# Residue replacements in a nanobody directed at MazF

The nanobody covered a surface of MazF, a toxin-family protein from the Patescibacteria group, made up of several strands, neighbouring loops and a short helical segment. Leucine and valine side chains lay there among lysines and exposed backbone groups. All structures and effects on binding described here came from a structure prediction model, not from laboratory experiments.

Target sequence: MFYKIILIDFAFAESNNSKLRPALTLTKPSKQFGDLIVAAITSNILRKPQPGDVRIEKDDQDFVKTGLKTSSIIRLNKLVTIHVSRVKNELGVLPQKYHMNIHKGIKAVLSLS

Starting nanobody sequence: QVKLEESGGGSVQAGGSLRLSCAASGHIGRISEVGWFRQVPGKEREGVARINNVFKYIWYADSVRDRFTISQDNAKNTVYLQMNSLKLEDTAIYYCTLDIVRMGGEYTYYYVWGQGTQVTVSS

Structure prediction before any mutation:
């Protein structure tokens, strides 16, 4: 299991210079189709809390490992399947201390026991 | 600012081979993906082969799978396309492409395209 923080193209934009957004990888790309599952990441930390939100604070000792610019929320209720061609860069990795929170959040959002 | 120069095109008989090269020069930033597209005049461009550098994922169009091989030499900033067992339908203008990430205040990306090189396959 390998939680990368990546920059992706959520390509509904038609501009030549598309903005990239951070996401957390939940799978590797499948060999046959190149698809992977990611969770959206937002820097809007003032939003109303939702089930499956995992906060990452800029003041966290391990924050630099993420490659994120500021405090962020991993939105585990916003999972998206994307093709690997929409993955444009790797920013970093999710520190180990958050891995259980991801596991619990996914179980809660998907109604698993 | 980034320039791509393709080479290695030309005419070849069906069943033959060609090797295309694409050399990148200039202020080359972070390259997220490299690839080859082709276009028959009057038709839409189609992807031929791509390498995603974040995952080292290689993709080929079904029409060229097992006949073409994409590779890259990061030390030389060069992308290659080895084309074997060429068919008449492989006749096209071949373009190399790079996806380049811009790591400024906002993270963006853009494509760079070469000028193209003609590949002509005859019977």
């Amino acid at each position: 299991m390998f939680y990368k923080i990546i920059l992706i193209d959520f390509a509904f934009a038609e501009s030549n210079n598309s903005k990239l957004r951070p996401a957390l990888t939940l799978t590797k790309p499948s060999k046959q189709f190149g698809d992977l599952i990611v969770a959206a990441i937002t820097s809007n930390i003032l939003r109303k809390p939702q089930p499956g939100d995992v906060r990452i604070e800029k003041d966290d000792q391990d924050f630099v490992k993420t490659g994120l610019k500021t405090s962020s929320i991993i939105r585990l209720n916003k999972l998206v399947t994307i093709h690997v061609s929409r993955v444009k860069n790797e920013l970093g990795v999710l520190p180990q201390k958050y891995h259980m929170n991801i596991h619990k959040g996914i179980k809660a959002v998907l109604s698993l026991s | 600012q980034v320039k791509l120069e393709e080479s290695g095109g030309g005419s070849v008989q069906a069943g033959g081979s060609l090797r295309l090269s694409c050399a990148a020069s200039g202020h080359i930033g972070r390259i997220s993906e490299v690839g080859w597209f082709r276009q028959v005049p009057g038709k839409e461009r189609e992807g031929v082969a791509r390498i995603n550098n974040v995952f080292k994922y290689i993709w080929y169009a079904d029409s060229v799978r097992d006949r073409f091989t994409i590779s890259q030499d990061n030390a030389k900033n060069t992308v290659y396309l080895q084309m074997n067992s060429l068919k008449l339908e492989d006749t096209a203008i071949y373009y190399c492409t790079l996806d380049i990430v811009r790591m400024g205040g906002e993270y963006t990306y853009y494509y760079v395209w070469g000028q193209g090189t003609q590949v002509t396959v005859s019977s």

Residues are numbered sequentially along each chain, not by an antibody convention, and belong to the binder unless marked as the target's. Of the three binding loops, CDR1 initially lay against target S85, K88 and N89, and CDR2 covered the area around target V84 and V87. CDR3 ran along target S18 to L20 and reached target K69 and K88. Each mutant was made from the current lead and compared with it, beginning with the starting design.

## E to Q at position 33, F to I at 55, G to Y at 105, E to Y at 106

Predicted binding was greatly reduced, and the mutant could not be placed reliably on the target. In the current lead, F55 of CDR2 lay against target K4, P29, L36, V84 and V87, while E106 of CDR3 formed a salt bridge with target K19. E33 touched target S85, and the G105 backbone hydrogen-bonded to target K69. Lost aromatic packing, lost charge or added bulk could each have contributed.

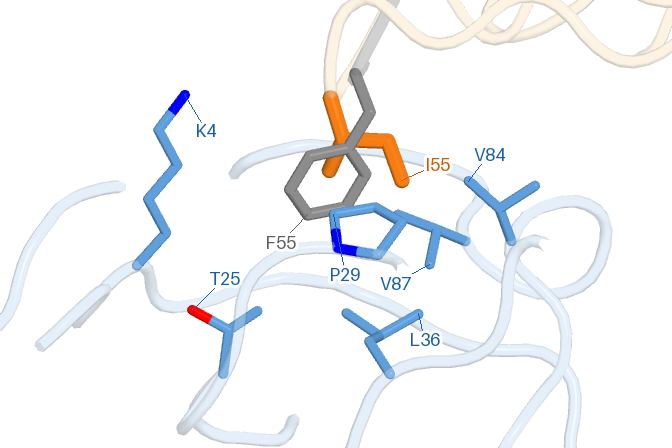
F to I at position 55 is shown near target P29, L36, V84 and V87, with the old side chain gray, the new one orange and target residues blue. In every panel, a dashed line is a polar contact in that particular model; only those that persist from model to model count as bonds in the text.

## S to W at position 32

This single CDR1 replacement made the modelled interface deteriorate sharply. Serine had rested against target K88, whereas tryptophan gave no dependable binding arrangement. The position probably lacked room for a large indole ring.

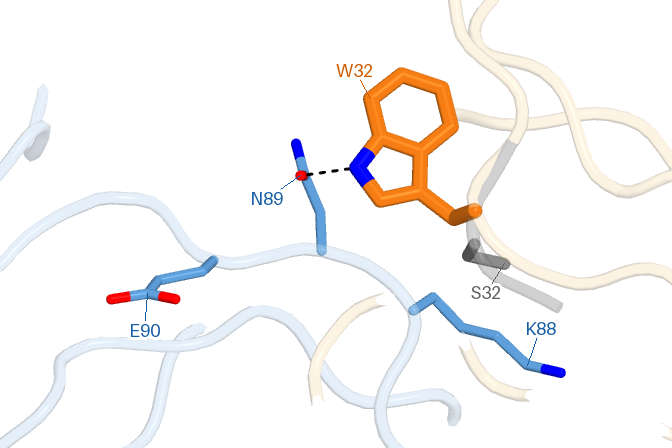
S to W at position 32 is shown with target K88, N89 and E90.

## V to T at position 54, Y to R at 57, Y to R at 107, T to N at 108

A large reduction in predicted binding followed, leaving the complex uncertain. V54 had contacted target V87 and N89, Y57 had hydrogen-bonded to the backbone of target K31 and G34, and T108 had touched target S18. Y107 had nestled among target L7, L20, K69 and L91. Arginines may have been poorly suited to these lysine-bordered sites, although their effects were not isolated.

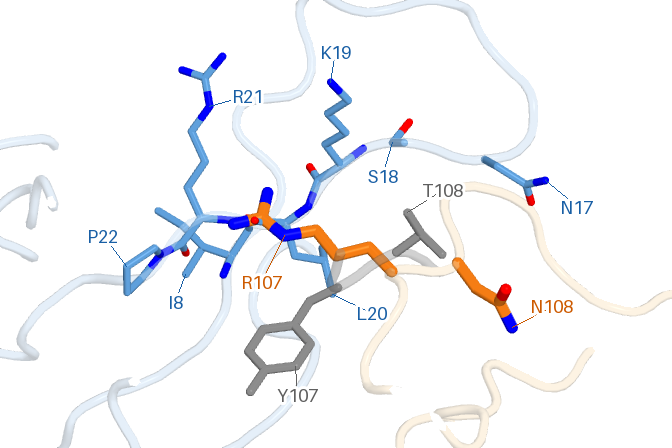
Y to R at position 107 and T to N at 108 are overlaid on the earlier design's pose, near target N17 to P22.

## S to G at position 32, N to Q at 53, I to L at 100, M to L at 103

Predicted binding improved, and all four replacements were carried forward. The contacts did not explain the gain. Positions 53 and 100 made no persistent target contact before or after, and L103 only grazed target L7, N89 and L91, as methionine had. G32 brushed target V87 and K88 in place of serine's firmer contact with the lysine, and R30 lost its hydrogen bond to target N89.

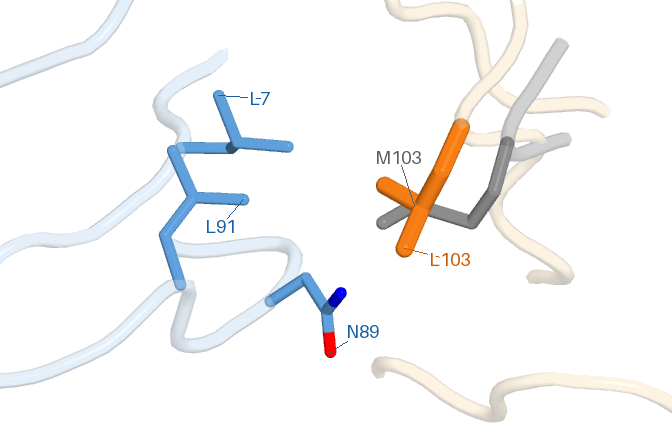
M to L at position 103 appears beside target L7, N89 and L91.

## D to E at position 99

Predicted binding was essentially unchanged, so the current lead was retained. In CDR3, the longer glutamate preserved the salt bridge to target K88 and also packed against it. A backbone hydrogen bond to target K69 shifted from G104 to L103. Either acidic side chain appeared adequate here.

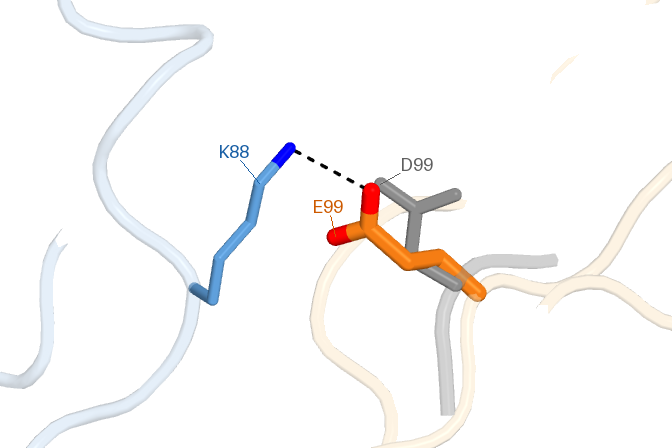
D to E at position 99 is shown with target K88.

## L to A at position 103

Shortening this CDR3 side chain strongly reduced predicted binding, and no reliable complex emerged. Leucine's faint contacts with target L7, N89 and L91 did not account for so large an effect. Since both methionine and leucine were accommodated, a longer nonpolar side chain may have supported the loop's shape or sheltered this patch.

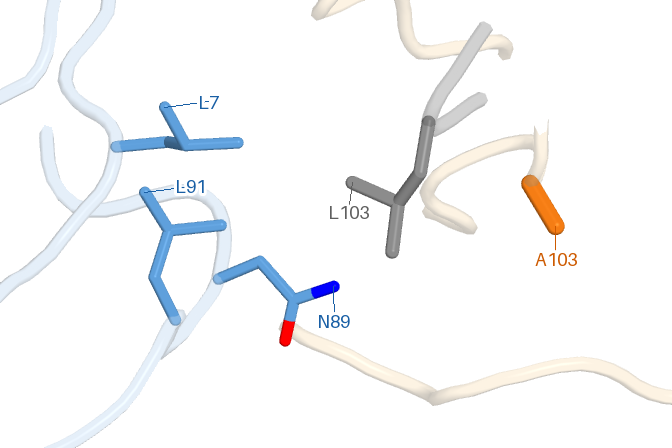
L to A at position 103 is drawn with target L7, N89 and L91.

## Y to K at position 57, Y to F at 107, Y to R at 109

The modelled interface deteriorated severely, and new contacts could not be assigned. Y109 of CDR3 had hydrogen-bonded to target D9 and lain against target S18, L20 and K88. The mutant removed that ring and the ring of Y57, introducing positive charges at sites near target K88 and K31. Position 107 lost only a hydroxyl group, at an unknown cost.

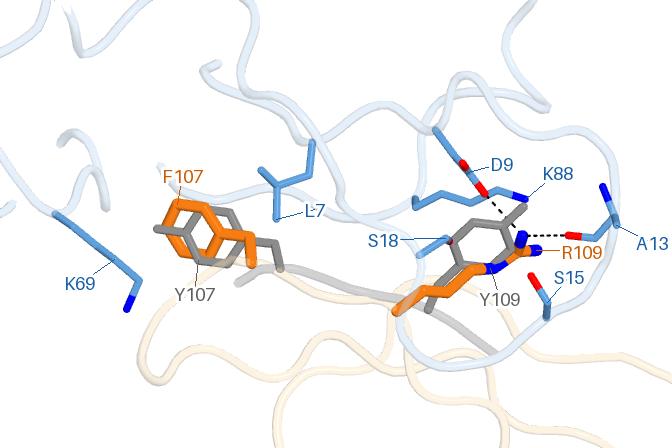
Y to R at position 109 and Y to F at 107 appear with target residues including L7, D9, S18, K69 and K88.

## F to V at position 55, D to F at 99, G to L at 105, Y to W at 109

Predicted binding fell steeply, with no trustworthy placement of the nanobody. Phenylalanine could not reproduce the D99 salt bridge to target K88, and valine offered less surface than F55 to the patch around target L36. Larger residues at 105 and 109 might also have disturbed the hydrogen bonds to target K69 and D9.

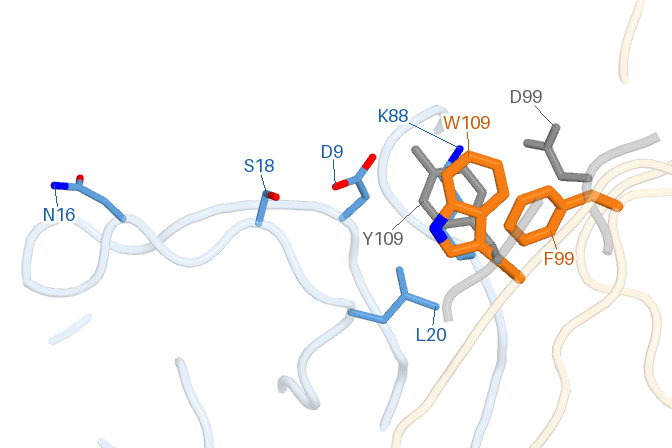
Y to W at position 109 and D to F at 99 are shown near target D9, S18, L20 and K88.

## I to V at position 31, G to A at 32, E to R at 33, Y to R at 107

Together these replacements greatly reduced predicted binding and left the pose unresolved. The three CDR1 residues had made only glancing contacts in the region of target S85, V87 and K88. Losing the Y107 ring from its leucine-rich site was a plausible cause, as was adding positive charge opposite a lysine-rich surface.

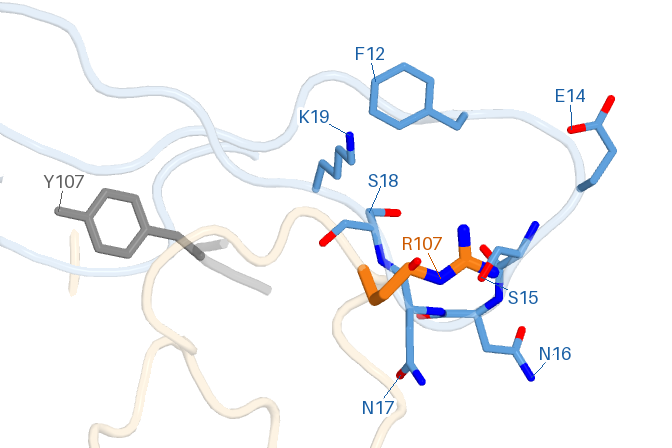
Y to R at position 107 is superimposed on the earlier design's pose, with target F12 and E14 to K19.

## Y to H at position 110

The modelled interface improved, and this mutant became the current lead. The CDR3 tyrosine had skimmed target N16 and N17, whereas histidine made no lasting target contact. The gain belonged to this replacement alone, but no new interaction explained it.

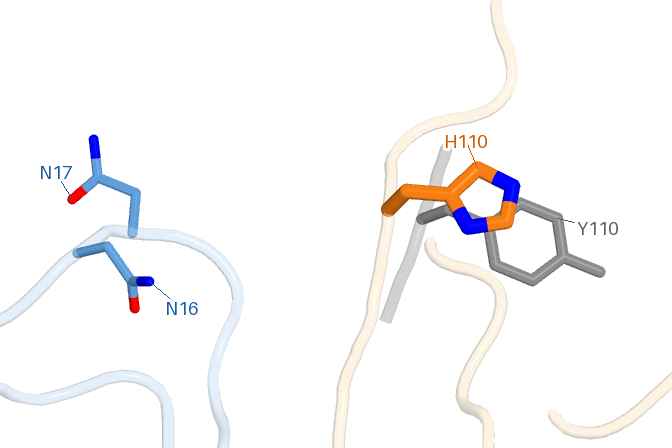
Y to H at position 110 is shown with target N16 and N17.

## G to S at position 32, V to I at 54, F to I at 55

This combination showed much reduced predicted binding and no well-defined complex. V54 and F55 had both rested on target V87, and two branched isoleucines may have fitted less well than a valine and a flat ring. Serine at 32 had been accommodated in the starting design, making the CDR2 replacements the likelier cause.

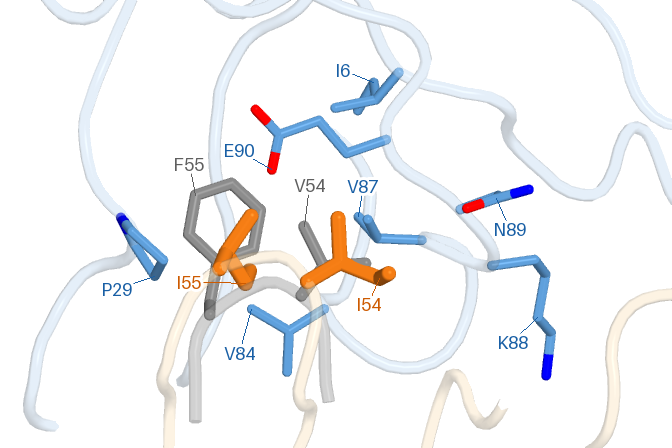
F to I at position 55 and V to I at 54 appear near target P29, V84, V87 and N89.

## F to T at position 55, Y to R at 57, Y to D at 109

Severe deterioration of the modelled interface left the nanobody's position uncertain. Polar or charged groups replaced the two rings adjoining target V84 and the ring lying on target L20 and K88. Besides sacrificing packing, aspartate at 109 may have been repelled by target D9, the tyrosine's hydrogen-bond partner.

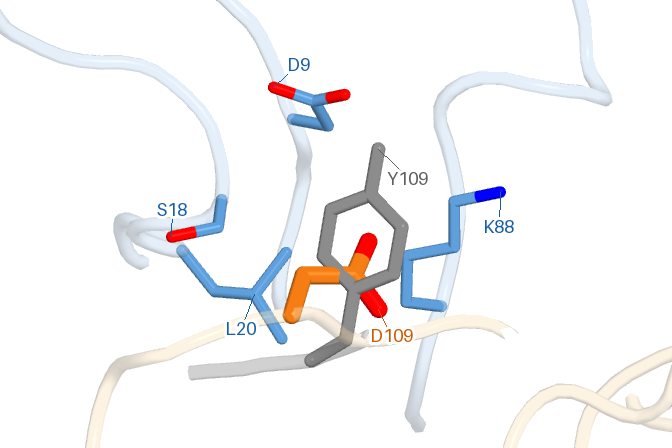
Y to D at position 109 is overlaid on the earlier design's pose, beside target D9, S18, L20 and K88.

## R to Y at position 30, G to E at 32, Y to M at 107, T to P at 108

Predicted binding was sharply reduced, and the new contacts could not be established. R30, G32 and T108 had touched the target only lightly, but Y107 had combined ring packing with a backbone hydrogen bond to target L20. An adjacent proline could have distorted that pairing, while glutamate may have crowded position 32.

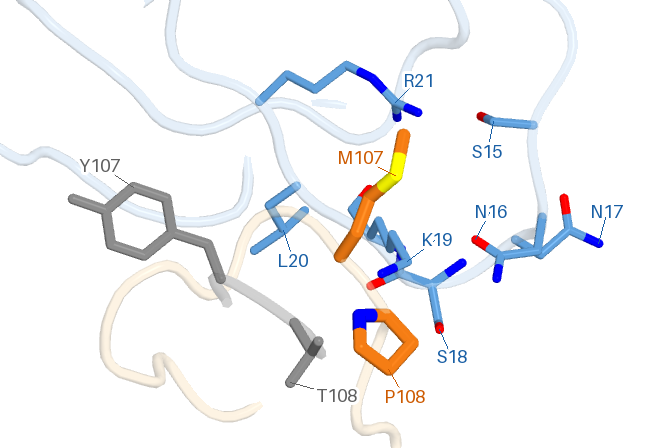
Y to M at position 107 and T to P at 108 are placed on the earlier design's pose, along target S15 to R21.

## D to E at position 99, G to R at 104, Y to T at 111

These CDR3 replacements improved predicted binding, and all three entered the current lead. E99 kept the salt bridge and packing with target K88. R104 had no stable target contact, although the glycine backbone had hydrogen-bonded to target K69, and position 111 exchanged a marginal contact with target K88 for one with target N16. E99 alone had been neutral earlier, which suggested a role for the other replacements or the combination, but the contacts revealed no mechanism.

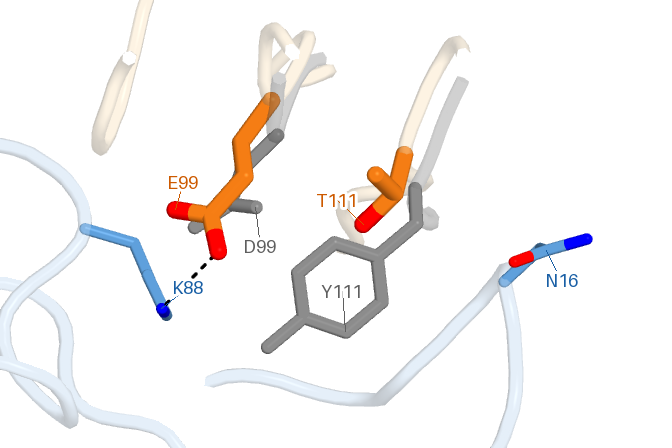
D to E at position 99 and Y to T at 111 are shown with target N16 and K88.

## R to Y at position 30, Y to R at 57, Y to H at 107, T to A at 111

Predicted binding was reduced, although the complex remained interpretable. R57 kept a hydrogen bond to the target K31 backbone but lost the one to target G34, along with packing against target K31. H107 retained its backbone pairing with target L20 yet no longer packed against target L20 or L91, consistent with a smaller, more polar ring covering leucines poorly. Positions 30 and 111 shed only faint contacts, and L103 lost its backbone hydrogen bond to target K69.

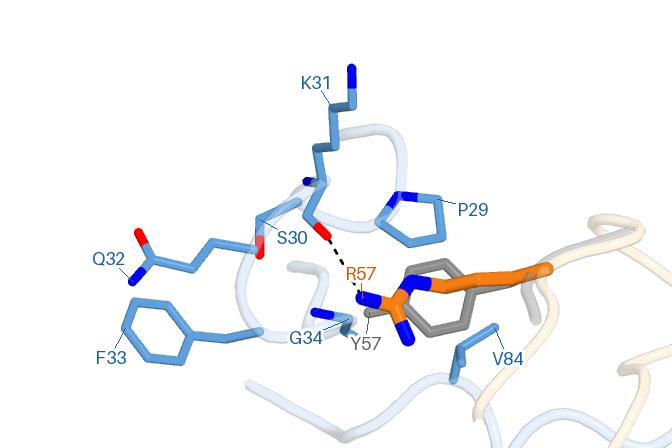
Y to R at position 57 is drawn with target P29 to G34 and V84.

## E to D at position 106

The modelled interface fared about the same, and the replacement was not kept. Glutamate had formed a salt bridge with target K19, which the shorter aspartate scarcely reached. That close pairing therefore seemed dispensable, at least while the negative charge remained.

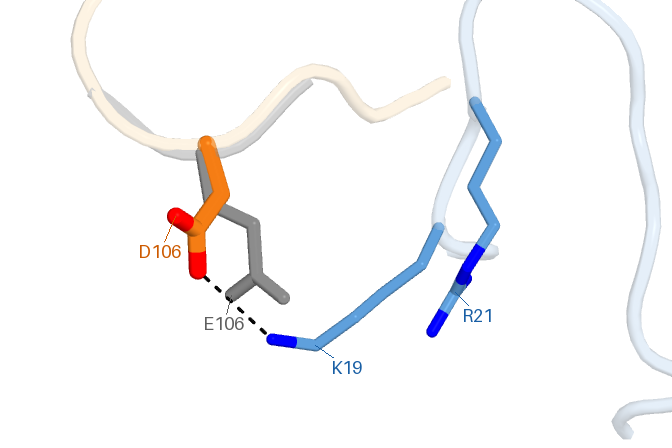
E to D at position 106 appears beside target K19 and R21.

## R to I at position 30, E to M at 106, Y to F at 107, Y to L at 109

Predicted binding was far lower, and no credible pose was obtained. R30 had been peripheral, but methionine removed the charge facing target K19, and leucine could not supply the Y109 side-chain hydrogen bond to target D9. These losses may have outweighed the retention of an aromatic ring at 107.

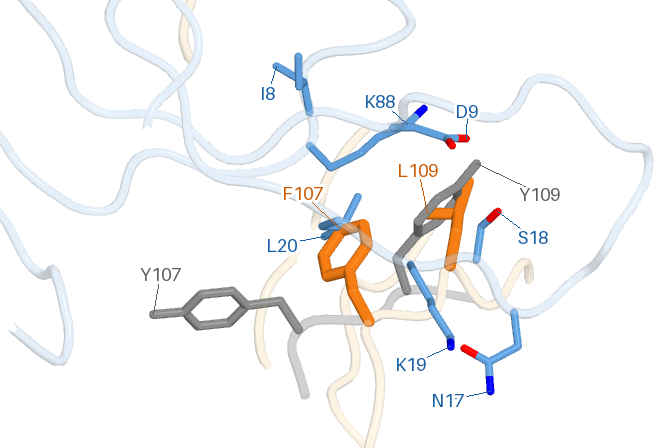
Y to F at position 107 and Y to L at 109 are overlaid on the earlier design's pose, near target D9, S18, L20 and K88.

## The final design

The best design was the mutant that introduced E99, R104 and T111, having inherited G32, Q53, L100, L103 and H110. Its predicted binding was greatly improved over the start, and its interface was modelled with confidence.

Final sequence: QVKLEESGGGSVQAGGSLRLSCAASGHIGRIGEVGWFRQVPGKEREGVARINQVFKYIWYADSVRDRFTISQDNAKNTVYLQMNSLKLEDTAIYYCTLELVRLRGEYTYHTVWGQGTQVTVSS

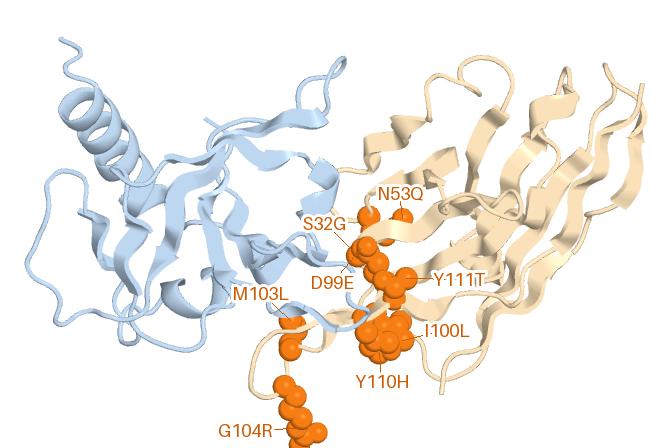
The whole final complex is shown with the target pale blue, the binder pale orange and side chains that differ from the start as orange spheres.

## What the predictions favored

The predictions favored preserving an aromatic core while adjusting its periphery. In CDR2, F55 covered the largely nonpolar patch around target P29, L36 and V87 with V54 alongside, while N52 and Y57 hydrogen-bonded to exposed target backbone. In CDR3, Y107 covered target L7, L20 and L91, Y109 reached target D9, and their backbones paired with the target strand at L20 and S18. Every mutant that altered one of these four aromatic residues had reduced predicted binding, though none altered one in isolation.

Around this core, the predictions favored an acidic residue at 99 facing target K88, a small residue at 32 and a long nonpolar side chain at 103. Either acid served at 106, and histidine was preferred to tyrosine at 110. The clearest replacements to avoid were tryptophan at 32 and alanine at 103. The combined mutants also argued against trading the core rings for aliphatic or charged side chains, including positive ones beside the target's lysines.